Q: The target is an OmpA-like domain-containing protein from Candidatus Thiomargarita nelsonii: MALTLQPGTERQLEALVAVLINLPNLTVEIHGHTDIQPFAGFSLVESKKRNKILSDKRAATVADALNSRGIDKTRLKIYGHGQEQPLIPVNSPDAWAKNRRVEIKVK

The starting binder is a nanobody, numbered straight along its chain: QVKLQESGGGLVQPGGSLRLSCASSVPNVKTYIMGWYRQAPGKQRELVAGIVSFDITYYADSVKGRFTISRDDAKNTVFLQMNSLTTEDTAVYYCNAQLFDDGGTIEYWGQGTQVTVSS

The two are predicted to dock like this:
Amino acid sequence: MALTLQPGTERQLEALVAVLINLPNLTVEIHGHTDIQPFAGFSLVESKKRNKILSDKRAATVADALNSRGIDKTRLKIYGHGQEQPLIPVNSPDAWAKNRRVEIKVK
Amino acid sequence: QVKLQESGGGLVQPGGSLRLSCASSVPNVKTYIMGWYRQAPGKQRELVAGIVSFDITYYADSVKGRFTISRDDAKNTVFLQMNSLTTEDTAVYYCNAQLFDDGGTIEYWGQGTQVTVSS
Repeated sequence: MALTLQPGTERQLEALVAVLINLPNLTVEIHGHTDIQPFAGFSLVESKKRNKILSDKRAATVADALNSRGIDKTRLKIYGHGQEQPLIPVNSPDAWAKNRRVEIKVK
Repeated sequence: QVKLQESGGGLVQPGGSLRLSCASSVPNVKTYIMGWYRQAPGKQRELVAGIVSFDITYYADSVKGRFTISRDDAKNTVFLQMNSLTTEDTAVYYCNAQLFDDGGTIEYWGQGTQVTVSS
């Protein structure tokens, strides 16, 4: 099962928690992503590093929310992909907004 | 407003150690991307080490195995332990906090602390 989190994700998060509680053998992969926009004042190389960290933080924030609701950390795997796996590989504000996302895979 | 205050810099001989501290007035350092950056004269500022929740850490290749970033959430403080220092580590070291929300980021920088590695 794969899920992309959107604004107002609390209801989606509560629904996911209910599934995970009822199916205790499932694990969750949490995949964070950024757009390709560089950071002002940083080289392209440094911007990619910062986007990798940002994607990990985005995923970790979701993992923290699940953990605070009773899902054990050993069931949660965090993957940050930085800017390297765009959902929509186009340089536009609309594509960038959709590329800034968290995808959840329950296994 | 938000203040990041670095301390622990100084003059040290090659092979020596220093521990940098970043005392923070940000609410709950755990919710931020906390990091150390450095800038040597004539060079661009570069990431040295970063830390987010779930003990995820990052290191520049040049410092891996020698530097360790850590966080004390109760003290709202981030540390950088620097071992086996070389003259190439001479720079001003800056603490950084990033909060991202709604697709944007807010950044806070400390004033920096000088680290000088010299015989």

How does it sit?

A: These structures and outcomes all come from computation, not measurement. The nanobody lies along a target helix, with its CDR1 residue I33 against target I53, L54 and K57. In CDR2, F54 rests among target A63, D64, K73, L76 and I78, while S53 and Y58 hydrogen-bond to target D64 and D56, respectively. CDR3 puts F100 on target L54 and R58 and pairs E107 with target R50. Framework Y37 and W109 cover the target's loop residue F42.

Q: Trial 1 changes the binder by T31I+F100W+G103T. T31 grazes target K57, F100 lies on target L54 and R58, and G103 has no lasting contact. What happens?

A: Predicted affinity falls sharply, and no reliable pose emerges. Tryptophan may be too bulky against the helix, but the changes cannot be separated. The starting design remains the current lead.

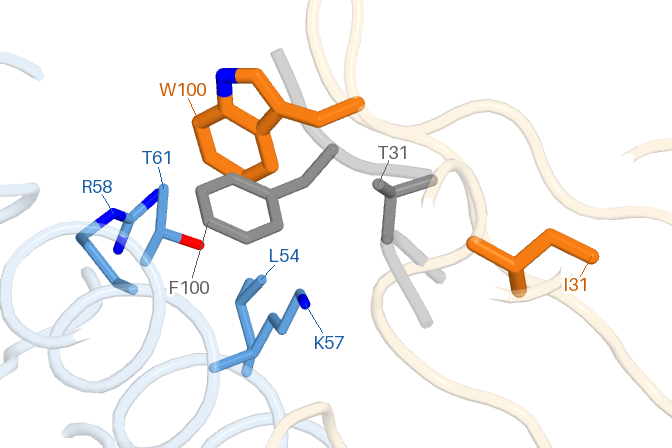
F100W and T31I laid onto the earlier pose near target L54, K57 and R58, with old side chains gray, new ones orange and target residues blue. Dashes in these pictures mark polar contacts in a single prediction; some don't hold up in repeat predictions, and the text doesn't count them.

Q: Trial 2 is K30R+S53R+G103T. K30's backbone hydrogen-bonds to target K57, S53 bonds to target D64, and G103 is free. How does it rank?

A: About level, so the current lead stays. R30 keeps the backbone bond, and T103 finds no partner. R53 forms a salt bridge with target D64 but approaches positive K73, while binder F54 loses target A63, D64 and K73. Gains and losses may cancel.

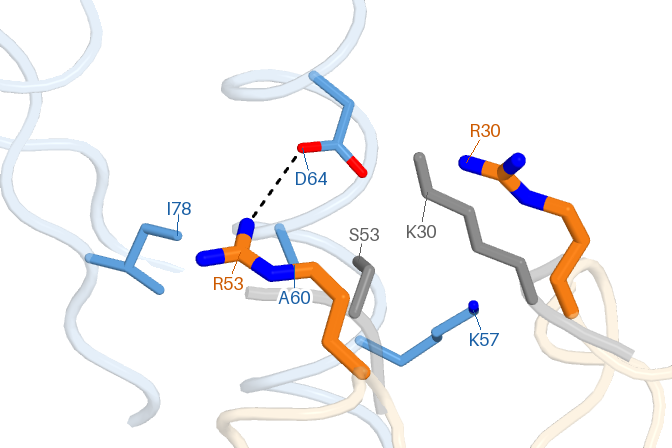
S53R and K30R with target K57, A60, D64 and I78.

Q: What about trial 3, F54Y+Q98K+F100L? F54 covers the patch around target L76 and I78, Q98 brushes target F39 and R50, and F100 meets target L54 and R58.

A: It is predicted to impair binding severely, with no dependable pose. A hydroxyl may suit that largely nonpolar patch poorly, and lysine could repel target R50, though neither is tested alone.

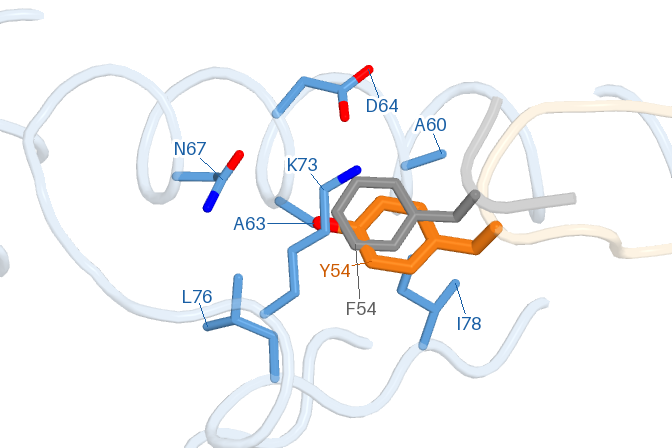
F54Y beside target A63, D64, K73, L76 and I78.

Q: Trial 4 tries F54Y+Y58L+G103L. Besides F54 on its patch and the free G103, this involves Y58, which touches target I53 and bonds to D56. The result?

A: It ranks far worse and cannot be placed with confidence. F54Y is again a suspect, but leucine at binder position 58 also cannot make tyrosine's hydrogen bond.

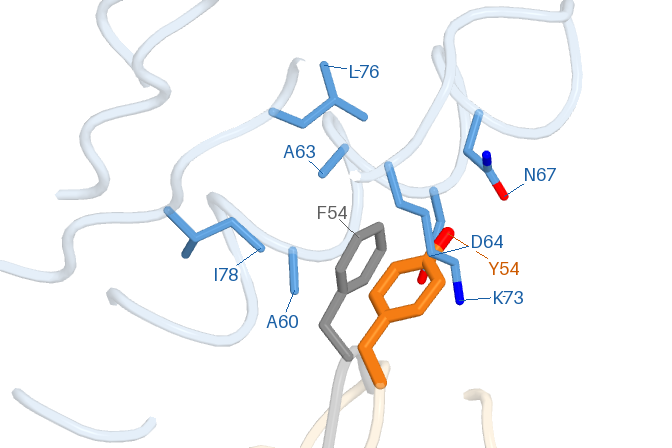
F54Y laid onto the earlier pose near target A63, L76 and I78.

Q: Trial 5 is F54L+Q98M, replacing the ring on target L76 and I78 and the glutamine skimming target F39 and R50. What is predicted?

A: A large drop in affinity, without a trustworthy pose. Leucine is nonpolar but may not fill the space a flat ring does; methionine's share is unknown.

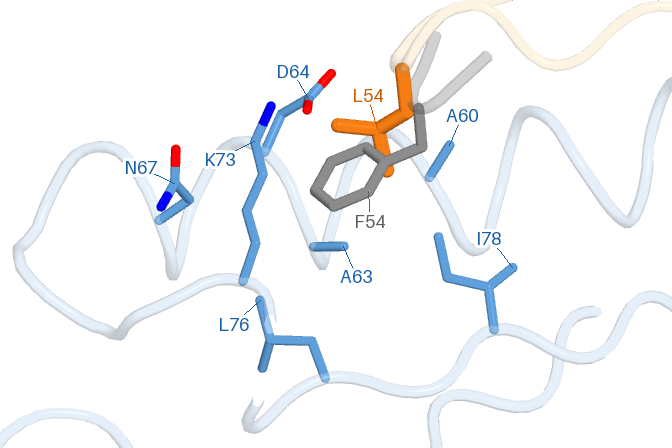
F54L with target A63, K73, L76 and I78.

Q: Trial 6 brings I56R+E107D. I56 leans on target I78 in a strand, and E107 pairs with target R50. How does it fare?

A: This is expected to enhance affinity and becomes the current lead. R56 still touches target I78, hydrogen-bonds to its backbone and forms a salt bridge with target D56, despite nearing positive K52. D107 keeps the bridge to target R50, and binder D102 gains a backbone bond to target R100, while binder F54 loses target D64. Arginine's combination of packing and charge pairing is a plausible cause, though E107D may contribute.

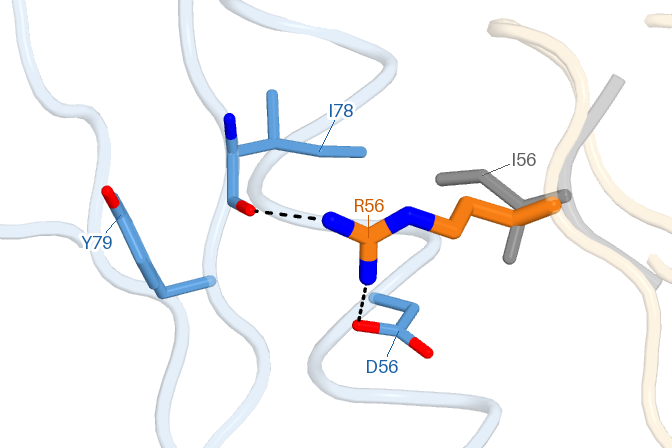
I56R with target D56, I78 and Y79.

Q: Trial 7 is F54L+F100L+D107M. F54 sits on its patch, F100 now touches target L54, K57 and R58, and D107 pairs with target R50. What follows?

A: The changes are predicted to destabilize the complex greatly, leaving the pose uncertain. Two rings and a salt-bridging acid disappear together, so the cause is unresolved.

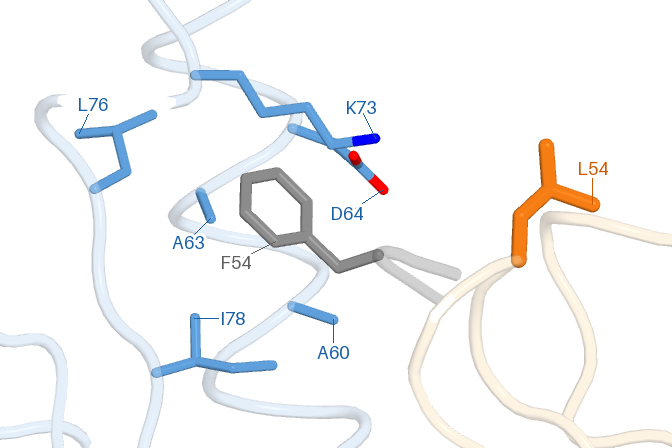
F54L laid onto the earlier pose beside target A63, K73, L76 and I78.

Q: And trial 8, V52L+R56S+Y58G? V52 contacts target K57, R56 holds target D56 and I78, and Y58 now rests on target K49 and I53.

A: Predicted affinity falls steeply, and no convincing pose is found. Serine and glycine probably strip away much of CDR2's contact surface, while leucine could crowd the helix.

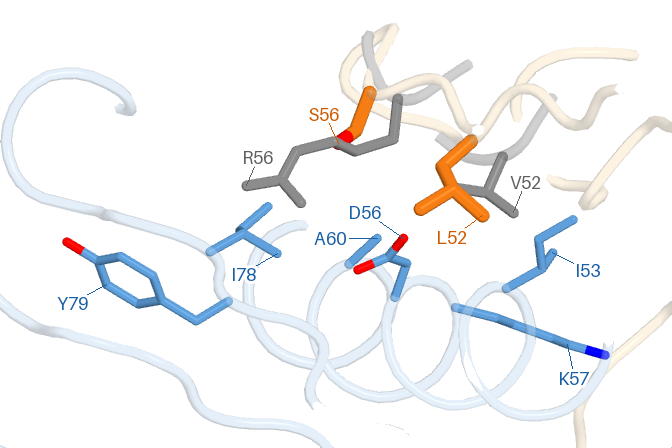
R56S and V52L near target D56, K57 and I78.

Q: Trial 9 makes R56K+N96S+G103L. R56 links target D56 and I78, N96 just reaches target R50, and G103 has no steady partner. Where does it land?

A: It ranks worse. K56 still touches target I78 but lacks the salt bridge and backbone bond, and neither S96 nor L103 makes steady contact. Binder F54 regains target D64, while F100 loses target R58. Charge alone may be insufficient: arginine's branched tip can reach partners that lysine misses.

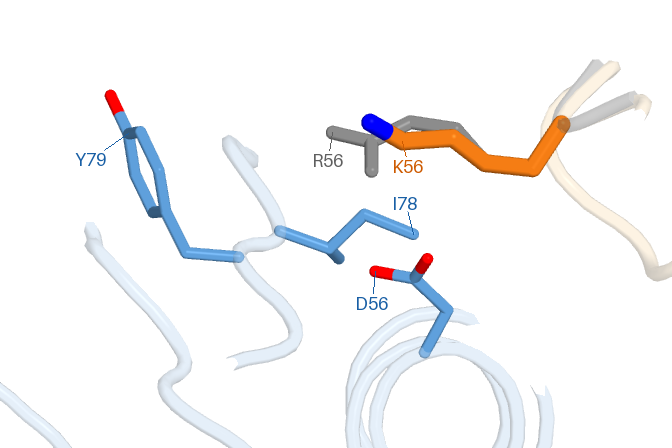
R56K beside target D56, I78 and Y79.

Q: In trial 10, S53F+T105F, the serine bonds to target D64 and the threonine touches target F39. What is the effect?

A: The pair is expected to reduce affinity. F53 spreads over target K57, A60, T61 and D64, and F105 touches target F39 and L54. Binder K30 also gains a bridge to target D64, and Q98 a bond to target R50. These added contacts do not explain the loss, though covering an acid with a ring that cannot hydrogen-bond may be costly.

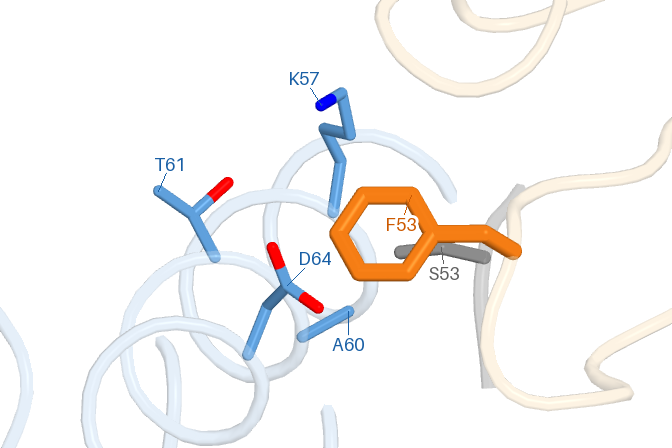
S53F with target K57, A60, T61 and D64.

Q: Trial 11 is T31I+N96E, at residues that lightly touch target K57 and R50, respectively. How does it do?

A: It is predicted to impair binding, although E96 forms a salt bridge with target R50. I31 still only grazes target K57, binder D102 loses its bond to target R100, and R56 no longer nears target K52. Since binder D107 already pairs with R50, another acid may add little, but the cause is unclear.

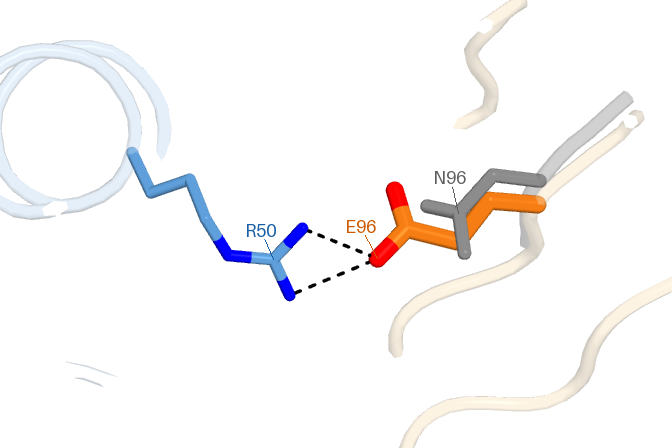
N96E beside target R50.

Q: Trial 12 is F100L alone, replacing the ring on target L54, K57 and R58. What happens?

A: Predicted affinity is essentially unchanged, and the current lead stays. Leucine reaches the same residues, so a ring seems unnecessary here. That shifts suspicion in trials 3 and 7 toward the other changes, including those at binder F54.

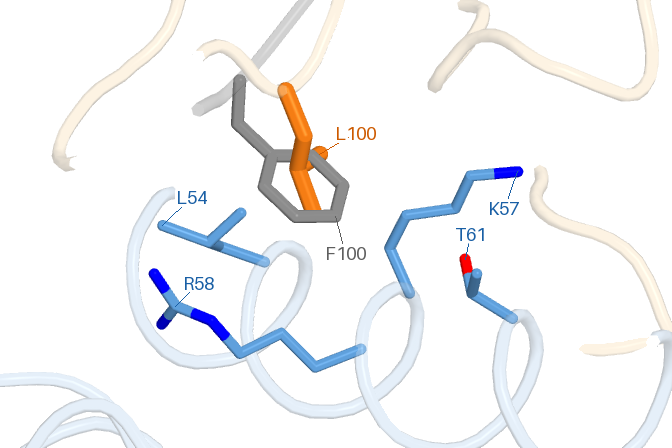
F100L with target L54, K57, R58 and T61.

Q: Trial 13 is Y58H, where tyrosine lies on target K49 and I53. What is the outcome?

A: It is predicted to stabilize the complex and becomes the current lead. H58 contacts target K52, I53 and D56, recovering the hydrogen bond to D56 that tyrosine makes in the starting design. Binder R56 also no longer sits close to target K52. The smaller polar ring probably fits better beside that arginine.

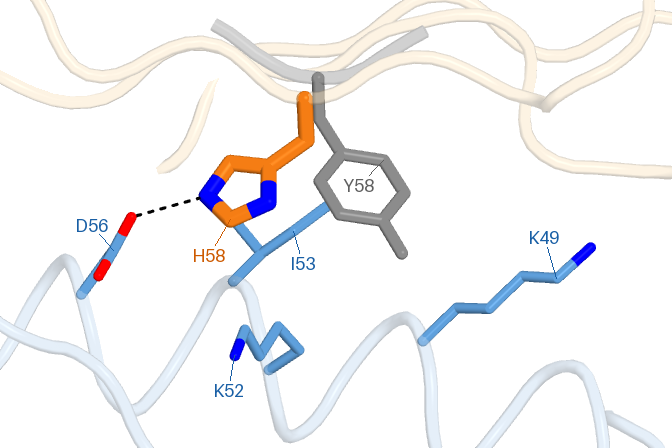
Y58H among target K49, K52, I53 and D56.

Q: Trial 14 tries H58Y+Q98F. H58 touches target K52, I53 and D56, while Q98 brushes target F39 and R50. How does it compare?

A: It ranks far worse. Y58 retains only target I53. F98 contacts target F39, R50 and L54, and binder F100 reaches target R100, but T105 loses target F39. The drop exceeds histidine's earlier gain, suggesting that the bulky F98 adds a cost.

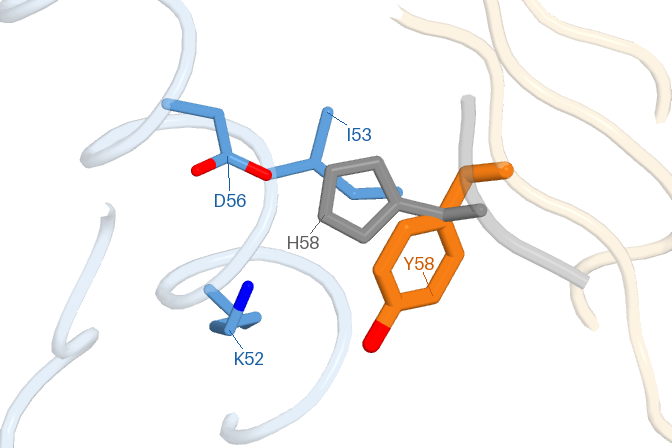
H58Y with target K52, I53 and D56.

Q: Trial 15 is R56W+F100Y. R56 engages target D56 and I78, and F100 covers target L54, K57 and R58. What is expected?

A: A large reduction in affinity. W56 touches target D56 and I78 and hydrogen-bonds to D56, but the salt bridge and backbone bond vanish. Y100 trades target R58 for a bond to T61. Binder S53 loses target D64, and F54 loses target A63 and K73, so the added bulk may displace CDR2.

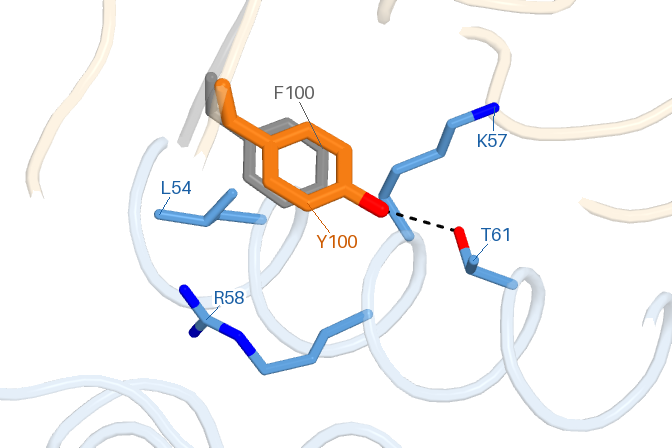
F100Y near target L54, K57, R58 and T61.

Q: What of trial 16, L99Y, at a CDR3 residue with no lasting target contact?

A: It ranks about the same and is not kept. Tyrosine finds no steady partner either, probably because this position lies outside the interface.

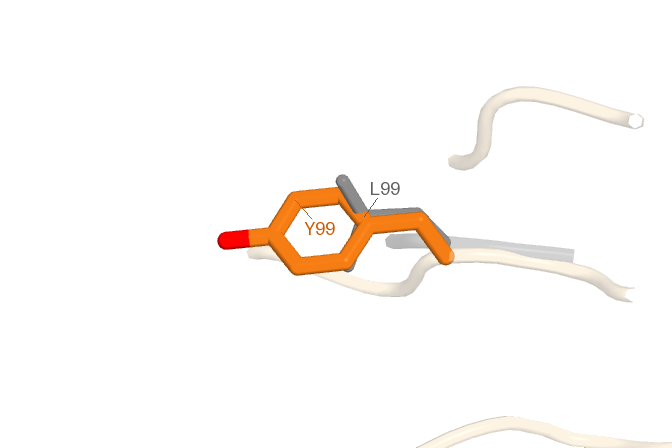
L99Y, with no target residue close enough to draw.

Q: Trial 17 is T31D+Y32E+F100H. T31 and Y32 skim target K57, and F100 rests on target L54, K57 and R58. What is the result?

A: Predicted affinity rises, making this the current lead. D31 takes over from binder K30 in making a backbone hydrogen bond to target K57, which E32 only grazes. H100 keeps just target L54, and binder Q98 settles against target R50. The acids may complement this positively charged helix face, though neither forms a salt bridge and no change is isolated.

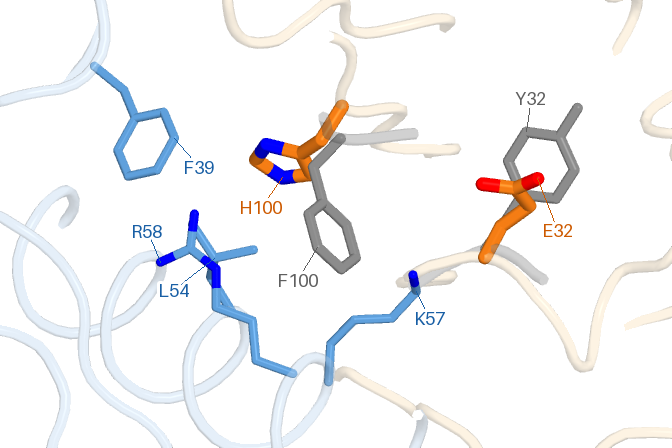
F100H and Y32E with target F39, L54, K57 and R58.

Q: Which design is best overall?

A: The one from trial 17, carrying T31D+Y32E+I56R+Y58H+F100H+E107D. It ranks far better than the start, with a confidently predicted interface: QVKLQESGGGLVQPGGSLRLSCASSVPNVKDEIMGWYRQAPGKQRELVAGIVSFDRTHYADSVKGRFTISRDDAKNTVFLQMNSLTTEDTAVYYCNAQLHDDGGTIDYWGQGTQVTVSS

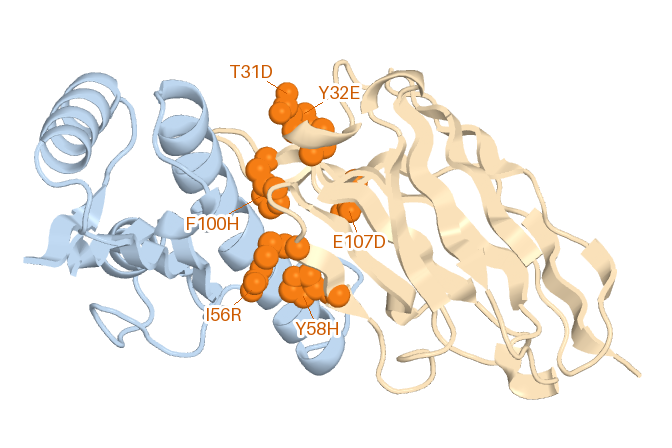
The final complex, with the target pale blue, the binder pale orange and the changed side chains as orange spheres.

Q: What does this target want from a binder?

A: The predictions favor a closely fitted CDR2: phenylalanine at 54 on target A63, L76 and I78, arginine at 56 spanning target D56 and I78, histidine at 58 bonding to target D56, and serine at 53 meeting target D64. Only histidine's benefit is isolated. They also favor keeping an acid at binder 107 and glutamine at 98 beside target R50, and possibly acids in CDR1 near target K57. Binder I33 on the helix and Y37 and W109 on target F42 persist, though they are never varied. Binder position 100 accepts phenylalanine, leucine or, alongside the CDR1 changes, histidine.

The predictions argue against replacing binder F54 or R56, or putting larger rings at binder 53, 98 or 100, although that evidence comes from combined changes. Extra packing or an extra salt bridge does not by itself ensure better predicted binding.